# Minibinder variants against a NosL family protein

An arginine on a helix near the C-terminus stood out at this site on a NosL family protein from Campylobacterales, with a long hydrocarbon stem ending in a positive charge. Around it lay a mixture of polar and nonpolar residues from helices, strands and loops.

Target sequence: MKKKLLKTLLISSILLTSSSFASDKLTINFTKETSGEIRKLKIYKNPAWASKINFSNKKEAFFSSPKSMFEFYFNKNKWKKFNVKTVDDMEDILVTDFKSHKIIDAKKAYFIYGSNKISPAGDDLVSFSSIEDAKNFKVSNNGRRIFRFSEVSNALIRLLNGRI

Starting minibinder, 81 residues: MVEVRYKKPFSEEDKELAEIAVKYFLETNPDEDVSVIDVLLGFDGDDPEEPRKTFVFRINGDIYEFQVYKDKKEVVFAREL

Predicted starting complex, target first:
Amino acid sequence: MKKKLLKTLLISSILLTSSSFASDKLTINFTKETSGEIRKLKIYKNPAWASKINFSNKKEAFFSSPKSMFEFYFNKNKWKKFNVKTVDDMEDILVTDFKSHKIIDAKKAYFIYGSNKISPAGDDLVSFSSIEDAKNFKVSNNGRRIFRFSEVSNALIRLLNGRI
Amino acid sequence: MVEVRYKKPFSEEDKELAEIAVKYFLETNPDEDVSVIDVLLGFDGDDPEEPRKTFVFRINGDIYEFQVYKDKKEVVFAREL
Repeated sequence: MKKKLLKTLLISSILLTSSSFASDKLTINFTKETSGEIRKLKIYKNPAWASKINFSNKKEAFFSSPKSMFEFYFNKNKWKKFNVKTVDDMEDILVTDFKSHKIIDAKKAYFIYGSNKISPAGDDLVSFSSIEDAKNFKVSNNGRRIFRFSEVSNALIRLLNGRI
Repeated sequence: MVEVRYKKPFSEEDKELAEIAVKYFLETNPDEDVSVIDVLLGFDGDDPEEPRKTFVFRINGDIYEFQVYKDKKEVVFAREL
């Protein structure tokens, strides 16, 4: 059985390139009527902040900012509306590249903490697909830290909400 | 010698857990000159098998996250934010 060869072919740049290329050229598919799940704000008013979760059961949730998306992600009480039991039911977690306005897989994004940019939700995270853009933004906008998805904790999100 | 200031209401049980994180910080940073630790936040973690309390401290202007096991009463996670 060609298990190693099959895994290599599945990881091949052809398949990943096709998916990444299509994803990199699209924006989050909200309408003028779409409201964020957490803050109930119209997404189209601030498209550079838009975020979305696609669930395995075909439901979807939109968010007016990365902070609002992470509030949902860390709050299991919010999952009941979508019949979500574990994080594995979150098929795609999407944020918007602040410079290009294109879709990013949040798990591959760079999040700027502590910058001078204010989202519809207040102090927030600014998302980039490239570390170079994130570093440039951090310097230009007095950012404090760059976090990866796995480094964003509920503690960080609560800190952003000014609960200190 | 270190003054611990609670910026929110905490139960005595929660303060006991916070003191475990204070001790951890002082032991792992013995050369740090610390006179005040502000406890900014405290909340329960999601782990049903190993219940923990998460704290956010401010120490000398820096922000730290600590997670303390409720049963074992030991720090399981610590980092600067």

Every structure and every statement about binding here came from computation, with no experimental measurement behind it.

In the starting model, that arginine, target Arg158, lay against Leu41 and Phe43 on the binder's second strand, while binder Leu40 met target Ile164. Binder Glu65 and Arg79 hydrogen-bonded to target Ser153, and the backbone of binder Glu80 and Leu81 bonded to target Arg145. Binder Lys8 reached target Arg163.

## Round 1: p.Arg79Gln

The p.Arg79Gln mutation, on the binder's fifth strand, was predicted to leave binding about the same. Arginine had hydrogen-bonded to target Ser153 and the backbone of Glu151, whereas the shorter glutamine only grazed them. Binder Leu81 gained packing against target Ala155, which may have offset the loss. The starting design remained the running best.

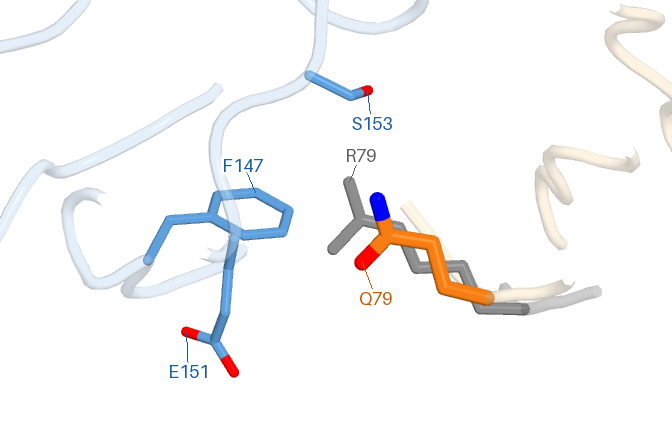
Close-up of p.Arg79Gln, with the old side chain in gray, the new one in orange, and target Phe147, Glu151 and Ser153 in blue. In every panel, a dashed line is a polar contact in that particular model; the discussion ignores those that don't recur across predictions.

## Round 2: p.Asp46Pro/p.Arg79Phe

Together, p.Asp46Pro/p.Arg79Phe were predicted to weaken binding, and both were dropped. Binder Asp46 had sat in a loop at the fringe of target Phe74 and Lys76. The variant could not be placed reliably, so its contacts were unknown. Proline may have strained the loop, and a phenylalanine side chain could not replace arginine's hydrogen bonds, but neither effect was isolated.

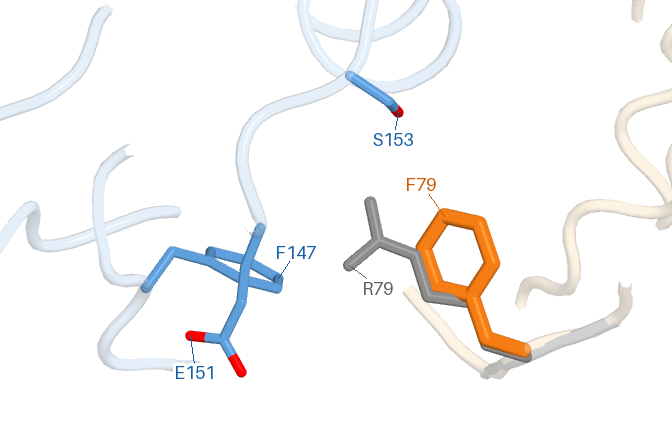
The p.Arg79Phe mutation near target Phe147, Glu151 and Ser153, with the variant laid onto the earlier design's pose.

## Round 3: p.Phe43Leu/p.Arg79Gln

Weaker binding was predicted for p.Phe43Leu/p.Arg79Gln, which was not kept. Binder Phe43 had covered target Asn154, Ala155 and Arg158, and the smaller leucine no longer reached Asn154. Binder Gln79 held the bond to the target's Glu151 backbone but not to Ser153, and binder Leu81 lost its backbone bond to target Arg145.

New packing of binder Leu41 and Val56 against target Ile164 did not compensate, nor did a salt bridge from binder Asp46 to target Lys76. Since p.Arg79Gln alone had been neutral, losing the aromatic ring was the likelier cause.

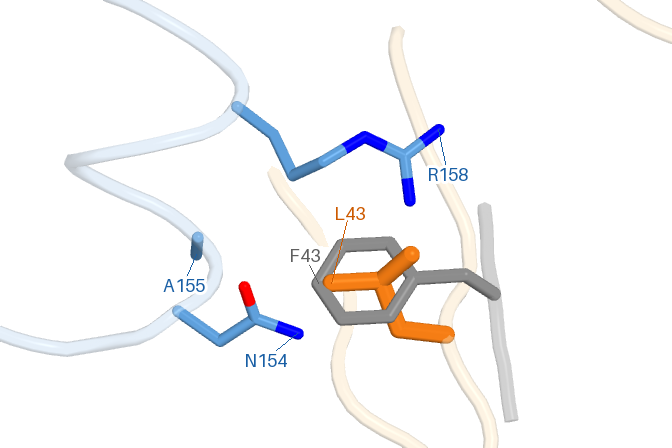
The p.Phe43Leu mutation beside target Asn154, Ala155 and Arg158.

## Round 4: p.Leu40Tyr/p.Arg79Asn

The pair p.Leu40Tyr/p.Arg79Asn was predicted to weaken binding greatly and was set aside. No trustworthy model of the complex emerged. Tyrosine may have been too bulky where binder Leu40 had met target Ile164, and asparagine too short to reach target Glu151 and Ser153. Either or both could have been responsible.

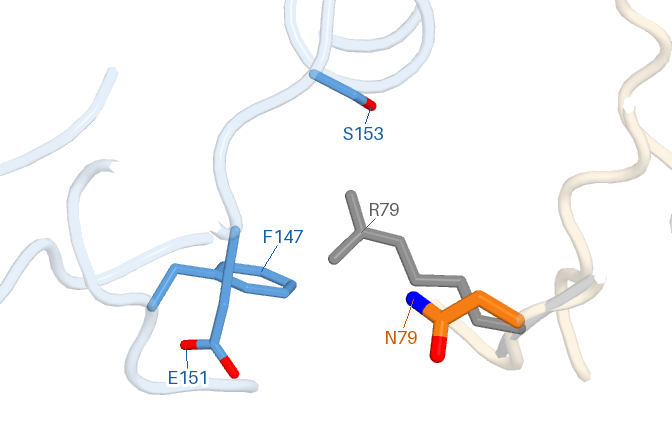
The p.Arg79Asn mutation, overlaid on the earlier design's pose, with target Phe147, Glu151 and Ser153.

## Round 5: p.Asp46Glu/p.Val56Gln

With p.Asp46Glu/p.Val56Gln, predicted binding fell sharply, leaving the starting design as the running best. Again the binder's placement was too uncertain to read contacts. The loop mutation lengthened a side chain while keeping its charge. The other put a longer, polar group on the third strand, where binder Val56 had lightly brushed target Ala155. An amide might have been costly beside that nonpolar surface, although it was never tested alone.

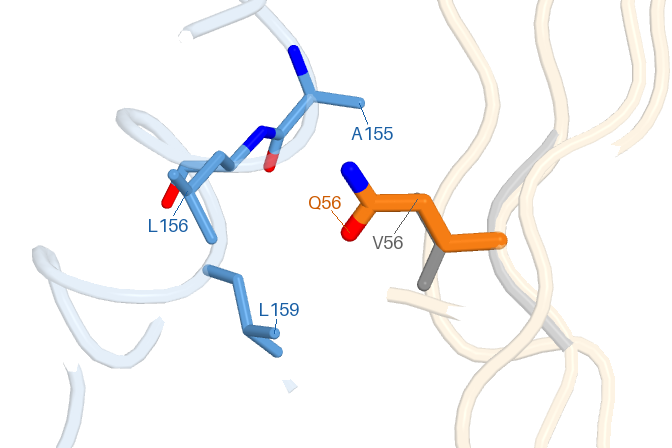
The p.Val56Gln mutation, overlaid on the earlier design's pose, with target Ala155, Leu156 and Leu159.

## Round 6: p.Thr54Val

On the binder's third strand, p.Thr54Val was predicted to strengthen binding, and the variant became the running best. Threonine and valine both made only marginal contact with target Ala155, so the contacts did not explain the gain. Exchanging a hydroxyl for a methyl preserved the branched shape that suits a strand and perhaps made the position easier to bury.

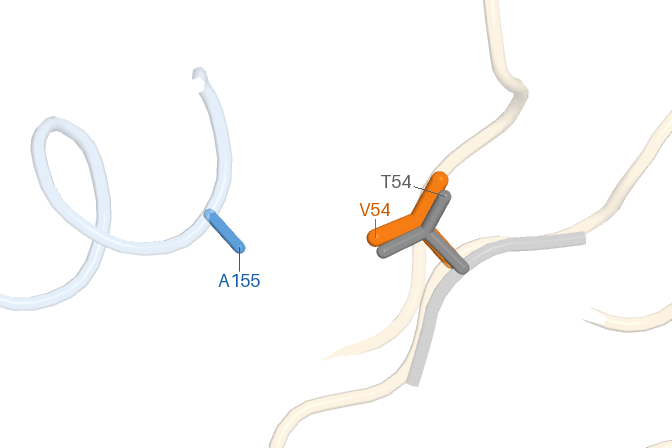
The p.Thr54Val mutation near target Ala155.

## Round 7: p.Leu41Glu

Introducing p.Leu41Glu weakened predicted binding, so leucine stayed. Glutamate still lay against target Arg158 and even added a salt bridge to it. That charge pair presumably failed to repay the cost of stripping water from a carboxylate and giving up a hydrophobic side chain.

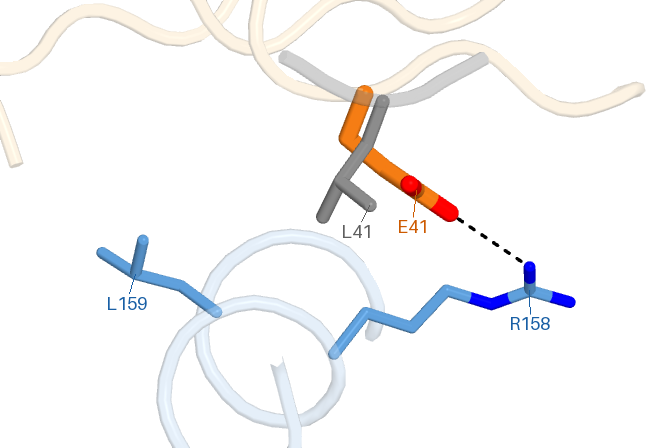
The p.Leu41Glu mutation with target Arg158 and Leu159.

## Round 8: p.Leu41Phe

Predicted binding was essentially unchanged by p.Leu41Phe. The ring kept leucine's contact with target Arg158 and extended to Leu159 and Arg163. A larger hydrophobic residue evidently fitted, but its wider footprint brought no clear advantage in this background, and the running best did not change.

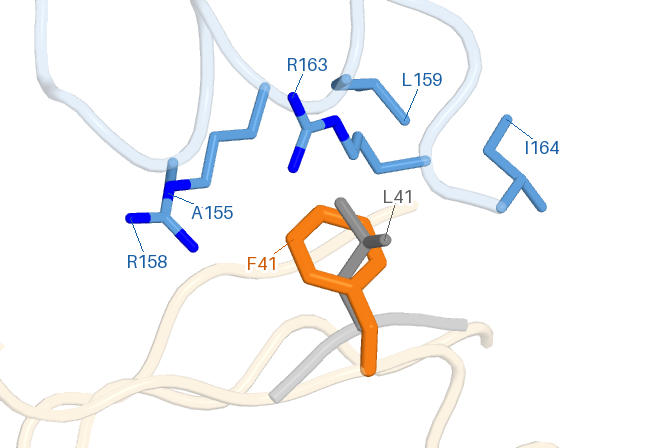
The p.Leu41Phe mutation among target Ala155, Arg158, Leu159, Arg163 and Ile164.

## Round 9: p.Ile63His

Stronger binding was predicted for p.Ile63His, on the binder's fourth strand. Isoleucine had scarcely reached target Leu159, while histidine settled against it. Next door, binder Asp62 gained a salt bridge to target Arg144. The flat, partly polar ring may have suited this border between nonpolar and charged surface, with some of the benefit coming through its neighbour. The mutation joined p.Thr54Val in the running best.

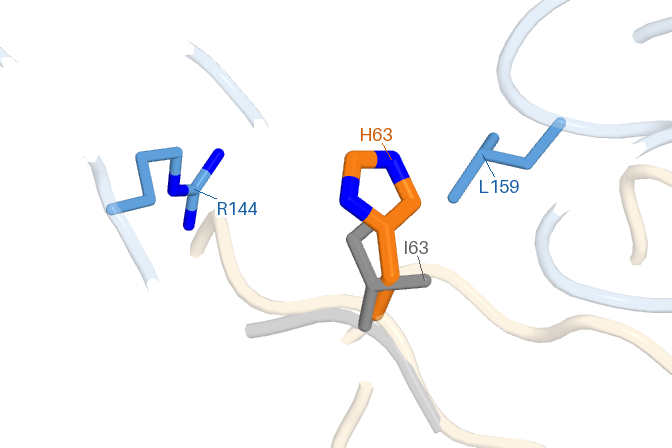
The p.Ile63His mutation with target Arg144 and Leu159.

## Round 10: p.Leu41Gly/p.Leu81Val

The combination p.Leu41Gly/p.Leu81Val was predicted to weaken binding severely and was discarded. In the running best, binder Leu41 now rested on target Arg158, Arg163 and Ile164; glycine left only a faint contact with Ile164. At the binder's C-terminus, Val81 kept leucine's packing with target Leu156 and added Tyr113, but lost the backbone bond to Arg145. Binder Val56 also traded target Ala155 for Ile164.

Glycine plausibly left a gap and loosened the strand, but its share of the loss could not be separated from valine's.

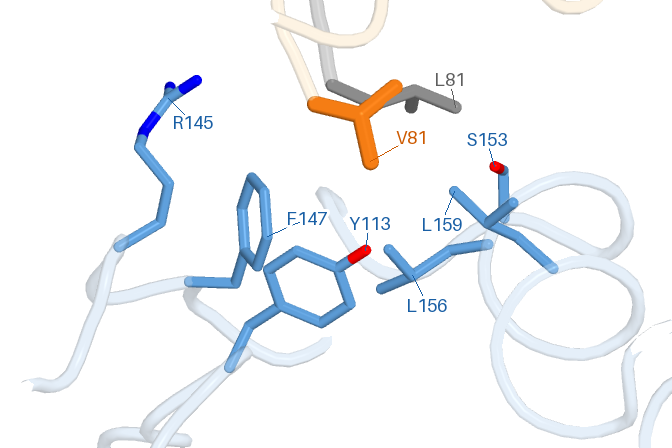
The p.Leu81Val mutation among target Tyr113, Arg145, Phe147, Ser153, Leu156 and Leu159.

## Round 11: p.Leu41Phe/p.Arg79Gln

Combined, p.Leu41Phe/p.Arg79Gln were predicted to strengthen binding, and both entered the running best. Binder Phe41 kept target Arg158 and Arg163 while exchanging Ile164 for Leu159. Binder Gln79 retained the hydrogen bond to the target's Glu151 backbone and gave up the one to Ser153. Binder Leu81 also gained contact with target Leu159.

Each mutation had been neutral alone in an earlier background, so the gain may have depended on their pairing or on the mutations adopted since. One reading was that binder Phe41, His63 and Leu81 now jointly enclosed target Leu159.

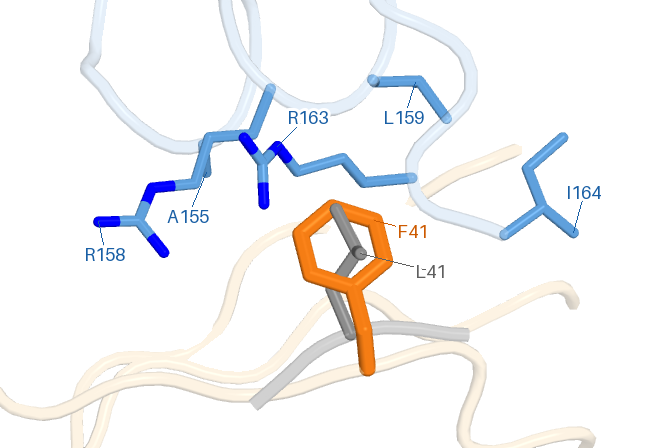
The p.Leu41Phe mutation beside target Ala155, Arg158, Leu159, Arg163 and Ile164.

## Round 12: p.His63Ile/p.Glu80Leu

Predicted binding declined with p.His63Ile/p.Glu80Leu, and neither mutation was retained. Isoleucine, like histidine, lay against target Leu159 here. On the fifth strand, binder Glu80 had only skimmed target Arg145 and Phe147, whereas leucine packed against Arg145 and bonded to it through the backbone. Binder Val56, however, lost target Ala155. Removing histidine was a reasonable suspect given round 9, though the pairing left the cause open.

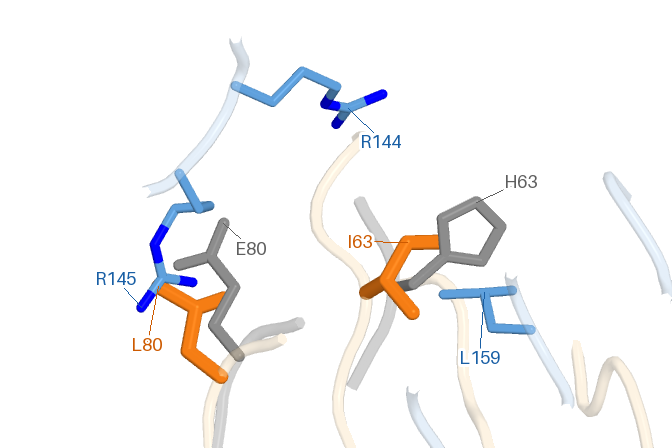
The p.His63Ile/p.Glu80Leu mutations with target Arg144, Arg145 and Leu159.

## Round 13: p.Phe41Lys

A large loss of binding was predicted for p.Phe41Lys, so phenylalanine stayed. Lysine maintained contact with target Arg158 but lost Leu159 and Arg163. It probably suffered both from lacking the ring's broad surface and from bringing a positive charge close to the target's arginines.

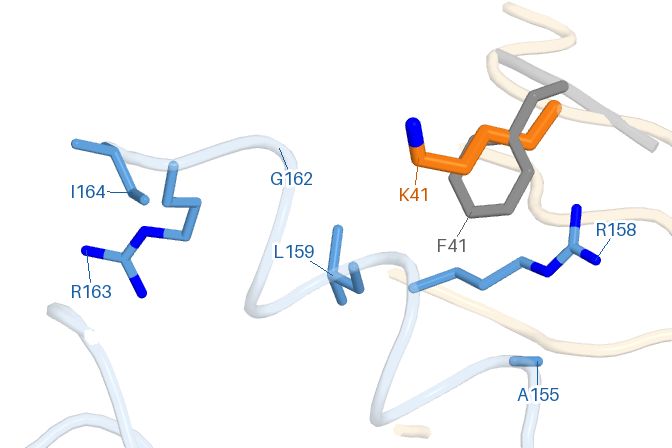
The p.Phe41Lys mutation among target Ala155, Arg158, Leu159, Gly162, Arg163 and Ile164.

## Round 14: p.Leu81Trp

At the binder's C-terminus, p.Leu81Trp was predicted to weaken binding greatly and was rejected. Tryptophan kept leucine's contacts with target Ala155, Leu156 and Leu159 and added Phe147. Yet the binder shifted on the target, and its Val56 came away from target Ala155. The bulky indole seemed to fit only by disturbing the rest of the interface.

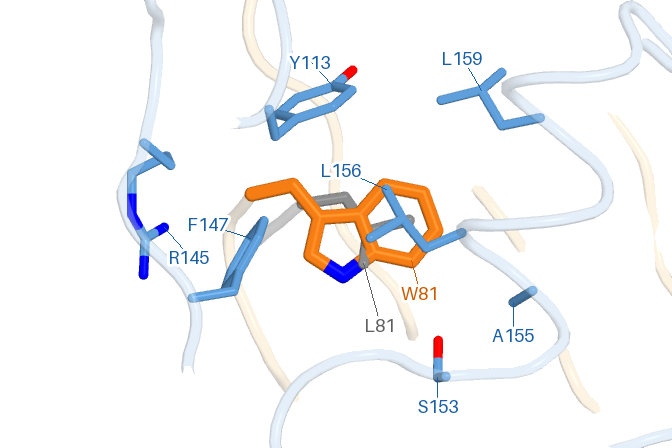
The p.Leu81Trp mutation among target Tyr113, Arg145, Phe147, Ser153, Ala155, Leu156 and Leu159.

## Round 15: p.Phe43Ile

The p.Phe43Ile mutation weakened predicted binding and was not carried forward. Isoleucine still met target Asn154 and Arg158 but lost Ala155. Like leucine in round 3, it covered only part of the patch, suggesting that the ring's breadth was needed to span this stretch of helix.

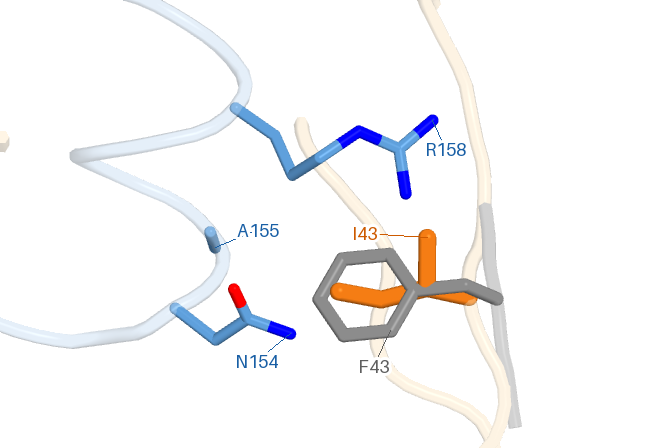
The p.Phe43Ile mutation beside target Asn154, Ala155 and Arg158.

## The design carrying p.Leu41Phe/p.Thr54Val/p.Ile63His/p.Arg79Gln

The round 11 variant ranked best overall. Its complex was modelled with confidence, and it was predicted to bind far more strongly than the starting design.

Final sequence: MVEVRYKKPFSEEDKELAEIAVKYFLETNPDEDVSVIDVLFGFDGDDPEEPRKVFVFRINGDHYEFQVYKDKKEVVFAQEL

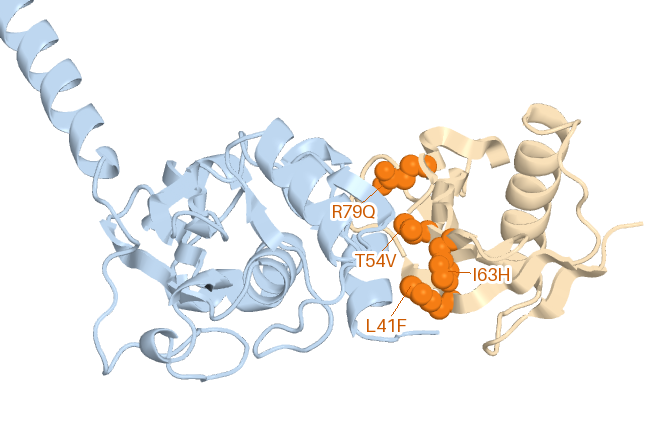
The whole final complex, with the target in pale blue, the binder in pale orange and side chains that differ from the start as orange spheres.

## What the predictions favored

The predictions favored broad, uncharged packing over the target helix bearing Ala155, Arg158 and Leu159. On the binder, that meant phenylalanine at 43 and a sizeable hydrophobic residue at 41, where leucine served and phenylalanine featured in the best design. Valine was preferred to threonine at 54, and histidine to isoleucine at 63. Position 81 suited a medium-sized leucine against target Ala155, Leu156 and Leu159. Binder Leu40 and Val56 added nonpolar contacts with target Ile164 and Ala155 respectively, though neither was varied alone.

Polar contacts bordered this patch: binder Asp62 paired with target Arg144, binder Glu65 with target Ser153, and binder Gln79 with the target's Glu151 backbone. Positions 62 and 65 were never mutated, while 79 accepted a long hydrogen-bond donor, either arginine or glutamine.

The predictions argued against either charge at binder position 41, even one that formed a salt bridge, and against smaller aliphatic residues at 43 or tryptophan at 81. Tyrosine at 40, glycine at 41, proline or glutamate at 46, glutamine at 56, phenylalanine or asparagine at 79, leucine at 80 and valine at 81 appeared only in unfavorable pairs, so each warranted caution without being individually ruled out.